Client: What is the target, and where does the antibody sit on it?

Consultant: It is peptide methionine sulfoxide reductase MsrA, an enzyme that repairs oxidized methionine. The site is a largely helical surface mixing charged and hydrophobic side chains. All structures here are models, and every verdict on binding is a prediction drawn from them, not a measurement.

Client: The target sequence is: MTTHAAATTAAATASATASANPSATDTITLGGGCFWCTEAVYERVKGVLAVESGYCNGPVKNPTYEQVCSGDTGHAEVVRVEFGTAQITLREVLEIFFVIHDPTTLNRQGNDAGTQYRSGIYFHDAAQQAVAREVLAEVDAHHGGRAVTELLPEQNYSRAEAYHQHYFANHPNQGYCAMVVAPKVEKFRKTFASKVQPA

The starting antibody Fv, numbered sequentially along each chain, is: VH: QVQLQESGPGLVKPSETLSLTCSISGVSIDDLTSSWIRQSPGKGLEWIGYIRLSIFINYNPSLKSRLTISVDTSKNQFSLKITSVTAADTAVYYCASGIFDDGYGLEYWGQGTPVTVSS VL: EIVLTQSPATLSVSPGGRASLSCRASQSIYNYLSWYQQKPGQAPRLVIYGASNRATDISPRFSGSRSGTDFNLTISRMQSGDFAVYFCQQLLRLPRTFGQGTKLEIK

Folding the sequences together gives this model.
Amino acid sequence: MTTHAAATTAAATASATASANPSATDTITLGGGCFWCTEAVYERVKGVLAVESGYCNGPVKNPTYEQVCSGDTGHAEVVRVEFGTAQITLREVLEIFFVIHDPTTLNRQGNDAGTQYRSGIYFHDAAQQAVAREVLAEVDAHHGGRAVTELLPEQNYSRAEAYHQHYFANHPNQGYCAMVVAPKVEKFRKTFASKVQPA
Amino acid sequence: QVQLQESGPGLVKPSETLSLTCSISGVSIDDLTSSWIRQSPGKGLEWIGYIRLSIFINYNPSLKSRLTISVDTSKNQFSLKITSVTAADTAVYYCASGIFDDGYGLEYWGQGTPVTVSS
Amino acid sequence: EIVLTQSPATLSVSPGGRASLSCRASQSIYNYLSWYQQKPGQAPRLVIYGASNRATDISPRFSGSRSGTDFNLTISRMQSGDFAVYFCQQLLRLPRTFGQGTKLEIK
């Protein structure tokens, strides 16, 4: 009577070819320092459907936040950003990324030092790699050749603990959120006013 | 209504600098990727380059050494300079911009301004 | 650099007829292709973006399609305002090249 294999295969194939199709979605993984910061920005972007904080591109499997904070896991703090390609392009997602974080500081973002805070684009397919390479080259030229953002396939992704998800939305007055996260959100709002999702 | 309008001299002497400005109304330039395109009589369209937020800039490699594209957000304008011009730079020059970035094409166009390079 | 080859160079169609214009990319550009219409003395006008999506205020008589690196623009029930030169442009890689154009003229 019923097999689900064909439907699952078709959905996976459709997802891999995301483009200007009105219902098409795409997902990319970005490391721009503390994932509370990047999450807070992307969950406010028109056309972003979901944002998940996590860890990737280190060898340790299923790390805890405390392990990642040690700097010994090799992981970056990241967000997976799912977006509707008819409402926002991958290029626009990457433009926001490069405006809201400093891509020139090796293994550091502001006062957050460690390999977990490194700048990185972790792509899911070759089309994303091509777009990201072009955007990164422009950013690098703008910074006089000093960009250090890595561009790699996403590997060994783990979802961060539930209490990290939507952290800024749930704790806007927490000290780090008020001093570090909120200014990045405000920079996003100022620079990309037309892309701000209504409250 | 979004409108783009090119301005600048229509005649430029060889070896001098071609300089054009595009004024945008009806939308903030910060919401656009803004491009220069040229068209020689009887020929196709040639992409010159684009600018977004003064950060994201790219040029046609064939012209890159002679090009500068810049933006003035306070005036809602962007500009083109081509140095050391020759007769090969004679064309109609268009400014064109898109709200959804280059991936979705150039929705807004200026009327075009002819530029002749001649002694 | 990605070369876009348009064919035919000129296409003659009677009013009310159907036109099919081709654009072939020299390498994969996925759906990063747009079509423009240019009438004499006018700037180009965006018709199709993302290979198959109609731009604002473009008649449903216009449709775009992709098969691999081959792209087509189809215009049904040709009207007098549809006779123009049509260009494709790829938007994946630098430089953002245009095809050489297809002139669509009255038969």
């Amino acid at each position: 009577m019923t097999t689900h294999a064909a439907a699952t295969t078709a959905a996976a194939t459709a997802s891999a070819t995301a483009s200007a199709n009105p219902s098409a979605t795409d997902t990319i993984t970005l490391g721009g320092g503390c994932f509370w910061c990047t999450e807070a920005v992307y969950e406010r972007v028109k056309g972003v459907l979901a944002v998940e904080s996590g860890y990737c591109n280190g060898p340790v499997k299923n790390p805890t936040y405390e392990q990642v904070c040690s700097g010994d896991t090799g992981h970056a703090e990241v967000v997976r950003v799912e977006f509707g390609t008819a409402q926002i392009t991958l290029r626009e997602v990457l433009e926001i990324f490069f405006v809201i974080h400093d891509p020139t500081t090796l293994n550091r973002q502001g006062n957050d030092a460690g390999t977990q805070y490194r700048s990185g684009i972790y792509f899911h397919d070759a089309a994303q790699q091509a777009v990201a390479r072009e955007v990164l080259a422009e950013v690098d030229a703008h910074h006089g050749g000093r960009a250090v953002t890595e561009l790699l396939p996403e590997q060994n992704y783990s979802r961060a603990e539930a209490y990290h998800q939507h952290y800024f939305a749930n704790h806007p007055n927490q000290g780090y959120c008020a001093m570090v996260v909120a200014p990045k959100v405000e920079k996003f709002r100022k620079t990309f006013a037309s892309k701000v999702q209504p409250a | 209504q979004v409108q783009l309008q090119e301005s600048g001299p229509g005649l430029v002497k060889p070896s001098e600098t071609l300089s054009l400005t595009c004024s945008i109304s009806g939308v903030s330039i910060d919401d656009l990727t803004s491009s220069w395109i040229r068209q020689s009589p009887g020929k196709g369209l040639e992409w010159i380059g684009y600018i977004r937020l003064s950060i994201f800039i790219n040029y046609n490699p064939s012209l890159k050494s002679r090009l500068t594209i810049s933006v003035d957000t306070s005036k809602n304008q962007f500009s083109l300079k081509i140095t050391s011009v020759t007769a090969a730079d004679t064309a109609v020059y268009y400014c064109a911009s898109g709200i959804f970035d280059d991936g979705y094409g150039l929705e807004y166009w200026g009327q075009g301004t002819p530029v002749t390079v001649s002694s | 650099e990605i070369v876009l080859t348009q064919s035919p160079a000129t296409l003659s169609v009677s009013p009310g007829g159907r036109a099919s214009l081709s654009c072939r990319a020299s390498q994969s550009i996925y759906n990063y292709l747009s079509w423009y219409q240019q009438k004499p003395g006018q700037a180009p006008r965006l018709v199709i973006y993302g290979a198959s999506n109609r731009a604002t205020d473009i008649s449903p008589r216009f449709s775009g399609s992709r098969s691999g690196t081959d792209f087509n623009l189809t215009i049904s029930r040709m009207q007098s305002g549809d006779f123009a030169v049509y260009f494709c442009q790829q938007l994946l890689r630098l430089p953002r090249t245009f095809g050489q154009g297809t002139k669509l003229e009255i038969k």

What holds them together at first?

Consultant: The heavy-chain loop CDR-H2. Its Arg52 forms a salt bridge with target Glu95. Leu53 rests on target Thr191, Ile55 on His142, and Phe56 on Glu95, Val135 and Val139.

Client: What happens with heavy-chain tyrosine 50 to histidine in CDR-H2 and tyrosine 104 to isoleucine in CDR-H3?

Consultant: The pair is predicted to weaken binding. Neither tyrosine has a steady target contact beforehand, and the new design cannot be placed reliably, so contacts offer no explanation. The start remains the running best.

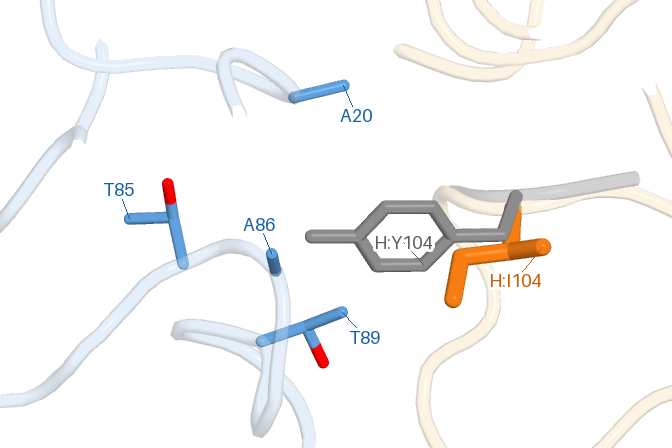
Heavy-chain tyrosine 104 to isoleucine near target Thr85 and Thr89, with the old side chain gray, the new one orange and target residues blue. Only one of the repeated predictions is pictured each time, with dashes for its possible hydrogen bonds; some don't hold up in repeat predictions, and the text doesn't count them.

Client: And light-chain arginine 96 to lysine, in CDR-L3?

Consultant: Predicted binding is about the same. Both residues are positive, and neither holds the target. The pose shifts, bringing light-chain Tyr32 onto target Val131 and light-chain Leu92 onto Ala130, while heavy-chain Phe56 leaves Val135. The substitution is not kept.

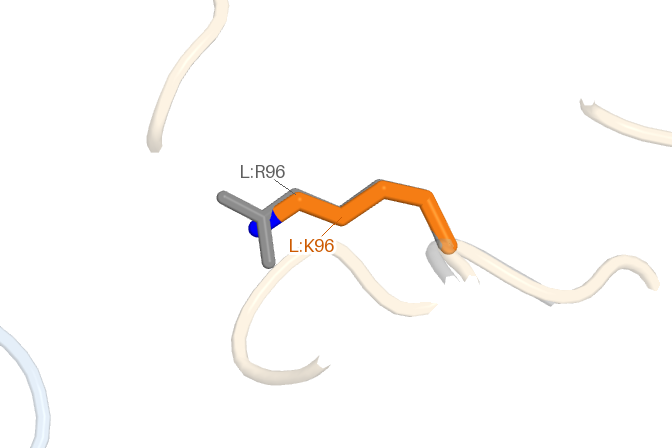
Light-chain arginine 96 to lysine, with no target residue close enough to draw.

Client: What about heavy-chain leucine 53 to phenylalanine, asparagine 58 to aspartate and aspartate 101 to isoleucine?

Consultant: That design comes out far behind in the prediction. Only Leu53 had a steady contact, with target Thr191, and now the pose is uncertain. A ring may be too bulky there, but any of the three could be responsible.

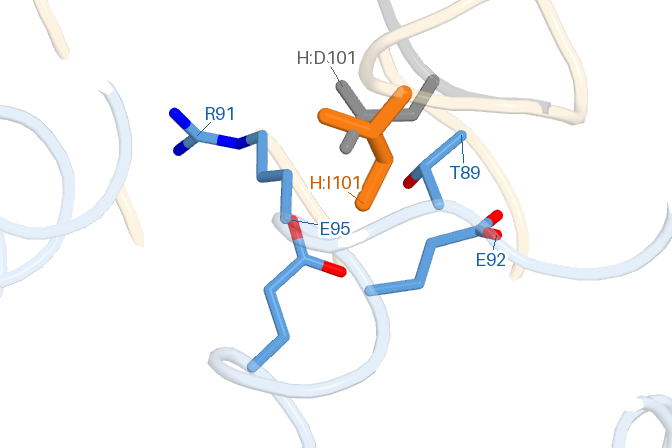
Heavy-chain aspartate 101 to isoleucine near target Arg91, Glu92 and Glu95.

Client: Suppose we combine heavy-chain aspartate 101 to leucine with light-chain glycine 50 to aspartate in CDR-L2 and leucine 92 to glutamine?

Consultant: A large predicted loss. None of the original residues engages the target consistently, and the design has no dependable pose, leaving the cause open.

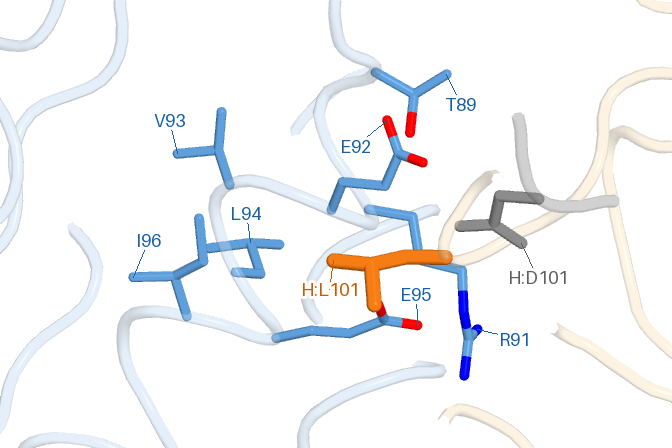
Heavy-chain aspartate 101 to leucine near target Glu92, Glu95 and Ile96.

Client: How about heavy-chain isoleucine 55 to valine with light-chain tyrosine 30 to glycine in CDR-L1?

Consultant: The predicted effect is strongly negative. Ile55 lay against target His142, while Tyr30 had no regular partner. Both side chains shrink, but without a trustworthy pose we cannot tell which matters.

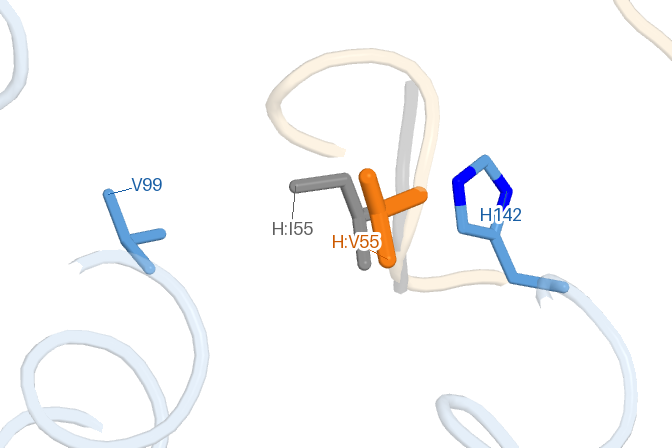
Heavy-chain isoleucine 55 to valine beside target Val99 and His142.

Client: What of heavy-chain tyrosine 104 to isoleucine with glycine 105 to alanine?

Consultant: Together they are predicted to strengthen binding greatly, and this becomes the running best. Neither position makes a steady contact before or after, but the pose shifts. Alanine restricts the backbone more than glycine, so the pair may reshape CDR-H3, though that is an inference.

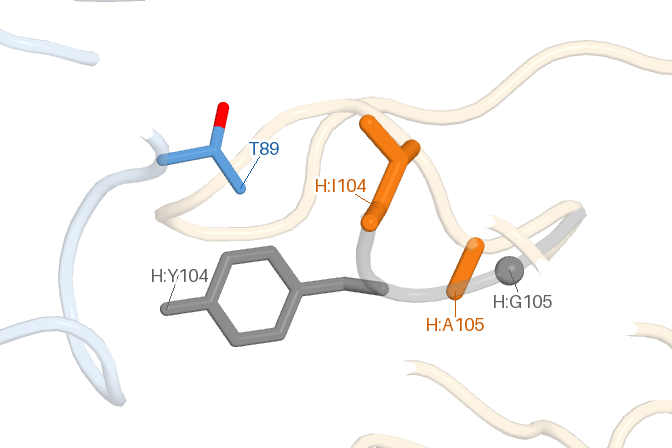
Heavy-chain tyrosine 104 to isoleucine and glycine 105 to alanine near target Thr89.

Client: On that design, what does light-chain tyrosine 30 to arginine do?

Consultant: It gives a predicted gain and is carried forward. Where tyrosine had no lasting contact, arginine forms a salt bridge with target Asp26. The pose also moves, and light-chain Arg93 settles against target Glu134. Either could contribute.

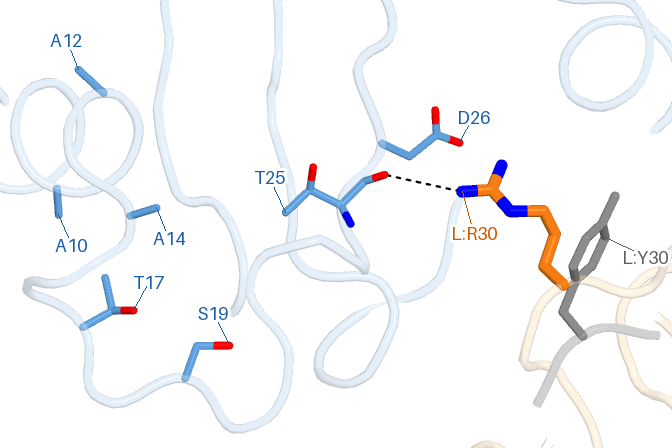
Light-chain tyrosine 30 to arginine near target Thr25 and Asp26.

Client: And heavy-chain isoleucine 57 to tyrosine with glycine 103 to asparagine?

Consultant: They are predicted to diminish binding sharply. Ile57 grazed target Glu138; tyrosine also brushes Ala141 and His142, while position 103 loses its faint touch on Thr89. In the shifted pose, heavy-chain Asp31 hydrogen-bonds to target Ser194 and heavy-chain Arg52 presses on Glu95. However, light-chain Tyr32 and Arg93 lose their packing on target Thr89 and Glu134, which may cost more.

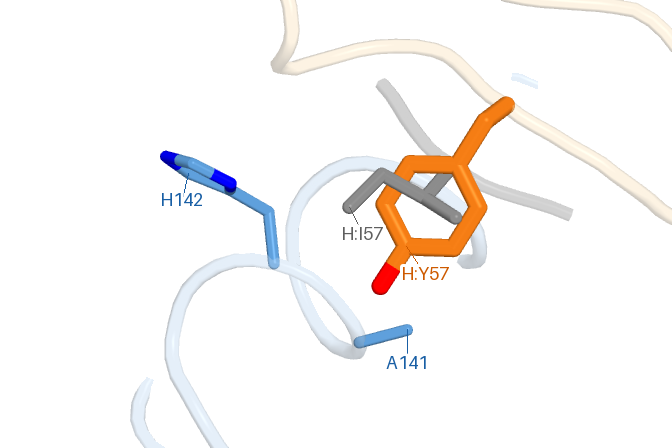
Heavy-chain isoleucine 57 to tyrosine beside target Ala141 and His142.

Client: What about heavy-chain tyrosine 50 to tryptophan alone?

Consultant: It comes out far behind in the prediction. In the running best, Tyr50 hydrogen-bonds to target Arg91 and Glu138 and lies against Glu138. Tryptophan only leans on Arg91, and the pose shifts. Tyrosine's hydroxyl can both donate and accept hydrogen bonds, which probably suits these oppositely charged partners.

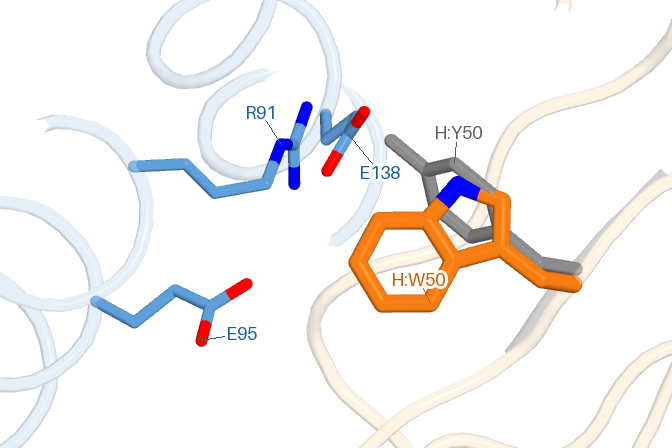
Heavy-chain tyrosine 50 to tryptophan among target Arg91, Glu95 and Glu138.

Client: And heavy-chain aspartate 101 to glycine?

Consultant: That is predicted to boost binding, giving a new running best. Aspartate rested against target Lys195. With glycine the pose adjusts, and the backbone hydrogen-bonds to target Glu92 and Lys195. Removing the side chain plausibly allows a closer approach and relieves repulsion from Glu92.

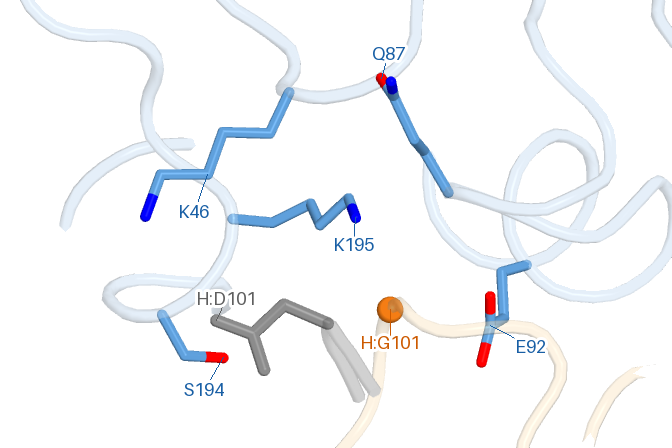
Heavy-chain aspartate 101 to glycine near target Glu92 and Lys195.

Client: What follows from heavy-chain phenylalanine 56 to isoleucine with glycine 101 to histidine?

Consultant: A large predicted loss. Phe56 covered target Glu95, Phe98, Val99, Val135 and Val139, a mostly hydrophobic patch, and Gly101 made those backbone bonds. No reliable pose emerges. Isoleucine may underfill the patch, or histidine may crowd the loop.

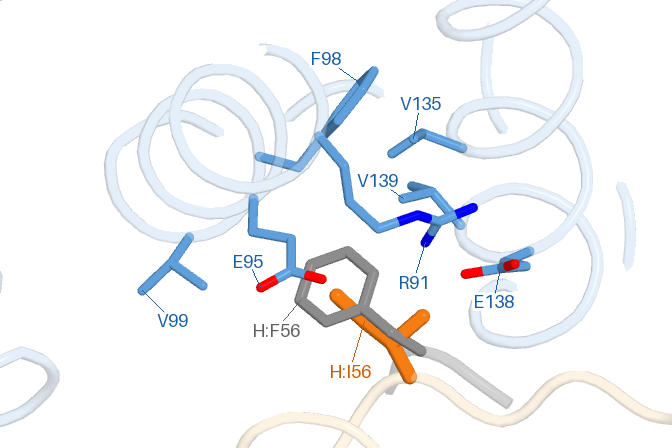
Heavy-chain phenylalanine 56 to isoleucine among target Phe98, Val99, Val135 and Val139.

Client: How does heavy-chain isoleucine 55 to valine fare by itself?

Consultant: The predicted effect is negative. Both residues sit against target His142, so no contact disappears. Valine is one carbon smaller and presumably fits less snugly, so Ile55 stays.

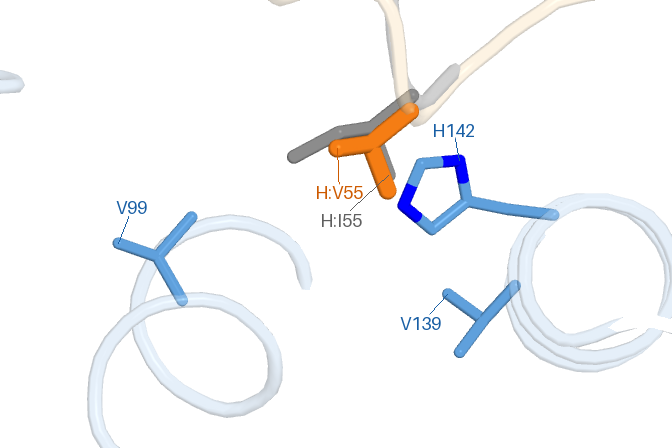
Heavy-chain isoleucine 55 to valine near target Val99, Val139 and His142.

Client: And light-chain arginine 93 to glutamate, in CDR-L3?

Consultant: It is predicted to weaken binding. Arginine lay on target Ala130 and Glu134, forming a salt bridge with the latter. Glutamate only skims Glu134, probably repelled by it. Light-chain Tyr32 and Leu92 also lose their packing. New contacts, including a salt bridge from light-chain Arg96 to target Glu134, apparently fail to compensate.

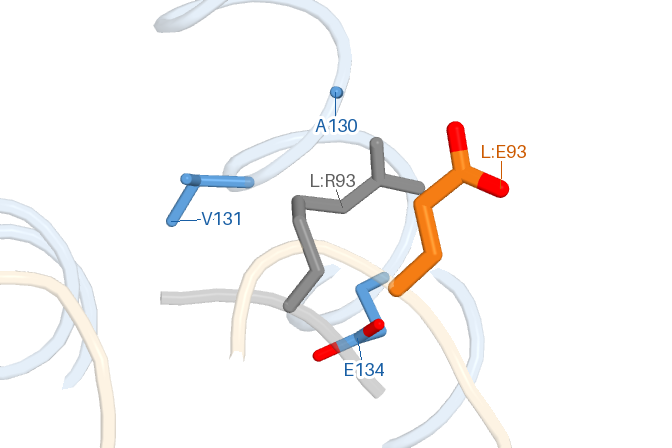
Light-chain arginine 93 to glutamate beside target Ala130, Val131 and Glu134.

Client: What about heavy-chain aspartate 102 to asparagine, with light-chain arginine 30 to glutamate and asparagine 53 to threonine in CDR-L2?

Consultant: This design comes out ahead in the prediction, and all three carry forward. Asp102 grazed target Glu92 and Lys195; asparagine grazes only Glu92. Light-chain position 30 gives up its salt bridge to target Asp26, position 53 remains unengaged, and Leu92 leaves target Val131. These contacts do not explain the gain. Removing a negative charge near Glu92 might help, and the Asp26 bridge appears dispensable.

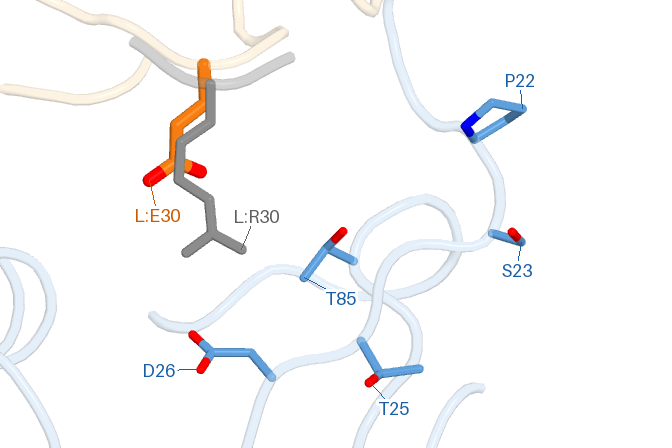
Light-chain arginine 30 to glutamate near target Thr25 and Asp26.

Client: And heavy-chain serine 54 to alanine, with light-chain arginine 93 to tryptophan and leucine 94 to isoleucine?

Consultant: They are predicted to diminish binding greatly. Heavy-chain position 54 keeps its backbone hydrogen bond to target His142. Light-chain Trp93 rests on target Ala130 without arginine's salt bridge to Glu134, and Ile94 still touches Glu134 but lacks leucine's backbone bond to it. As the pose shifts, heavy-chain Phe100 comes off target Glu95, Ile96 and Phe192. The loss may therefore involve both chains.

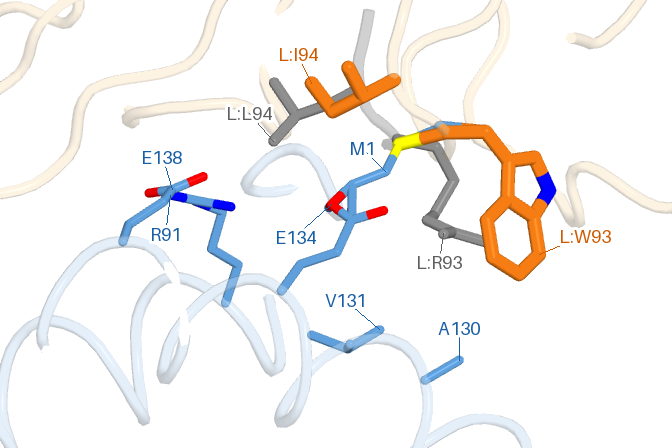
Light-chain arginine 93 to tryptophan and leucine 94 to isoleucine near target Ala130 and Glu134.

Client: What of heavy-chain isoleucine 55 to tyrosine, asparagine 58 to threonine and phenylalanine 100 to serine?

Consultant: The predicted effect is strongly negative, with no credible pose. Ile55 met target His142, Asn58 hydrogen-bonded to Glu138, and Phe100 nestled among Glu92, Glu95, Ile96, Phe192 and Lys195. Serine could hardly fill that space, but the three effects cannot be separated.

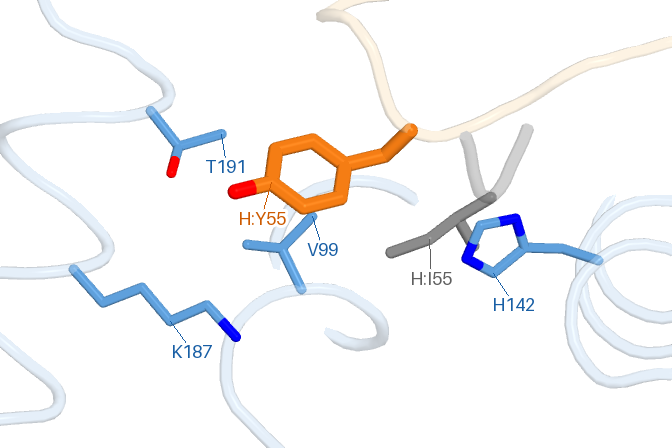
Heavy-chain isoleucine 55 to tyrosine near target Val99, His142 and Thr191.

Client: And heavy-chain glycine 101 to lysine with isoleucine 104 to tyrosine?

Consultant: A large predicted loss. Lysine forfeits glycine's backbone bond to target Glu92 and just brushes Lys195. Ile104 only skimmed target Arg91, whereas tyrosine lies on Glu92 and hydrogen-bonds to Glu95. Yet heavy-chain Phe100 loses its packing on target Glu95 and Ile96, suggesting that the added bulk displaces it.

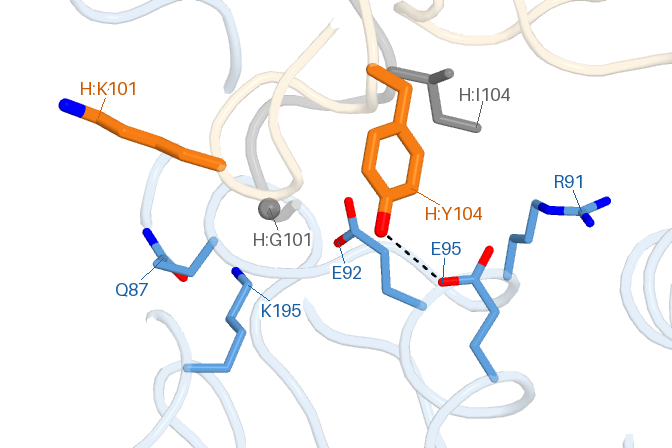
Heavy-chain glycine 101 to lysine and isoleucine 104 to tyrosine near target Glu92, Glu95 and Lys195.

Client: Which design is best overall?

Consultant: The one with heavy-chain Gly101, Asn102, Ile104 and Ala105, and light-chain Glu30 and Thr53. It is far ahead of the start in predicted binding, with a confidently modelled interface. Its sequence is: VH: QVQLQESGPGLVKPSETLSLTCSISGVSIDDLTSSWIRQSPGKGLEWIGYIRLSIFINYNPSLKSRLTISVDTSKNQFSLKITSVTAADTAVYYCASGIFGNGIALEYWGQGTPVTVSS VL: EIVLTQSPATLSVSPGGRASLSCRASQSIENYLSWYQQKPGQAPRLVIYGASTRATDISPRFSGSRSGTDFNLTISRMQSGDFAVYFCQQLLRLPRTFGQGTKLEIK

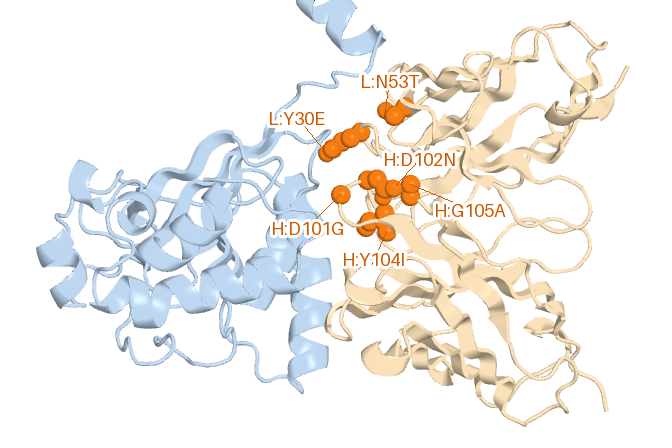
The final complex, with the target pale blue, the antibody pale orange and side chains differing from the start as orange spheres.

Client: So what does this target want from a binder?

Consultant: The predictions favor aromatic rings on its hydrophobic patches: heavy-chain Phe56 over target Phe98, Val99, Val135 and Val139, and heavy-chain Phe100 against target Ile96 and Phe192. Both were replaced only alongside other residues, so their roles are inferred. Heavy-chain Leu53 and Ile55 add aliphatic packing on target Thr191 and His142.

The target's glutamates call for positive or hydrogen-bonding partners: heavy-chain Arg52 for Glu95, heavy-chain Tyr50 and Asn58 for Glu138, and light-chain Arg93 and the Leu94 backbone for Glu134. Glycine at heavy-chain 101 offers its backbone to target Glu92, in a loop that does well with Ile104 and Ala105 together.

The predictions argue against tryptophan at heavy-chain 50, valine at heavy-chain 55 and a negative charge at light-chain 93. Bulky residues at heavy-chain 101 appear only in combinations that fall behind, so they are best avoided too, as are new contacts that come at the expense of heavy-chain Phe100's packing.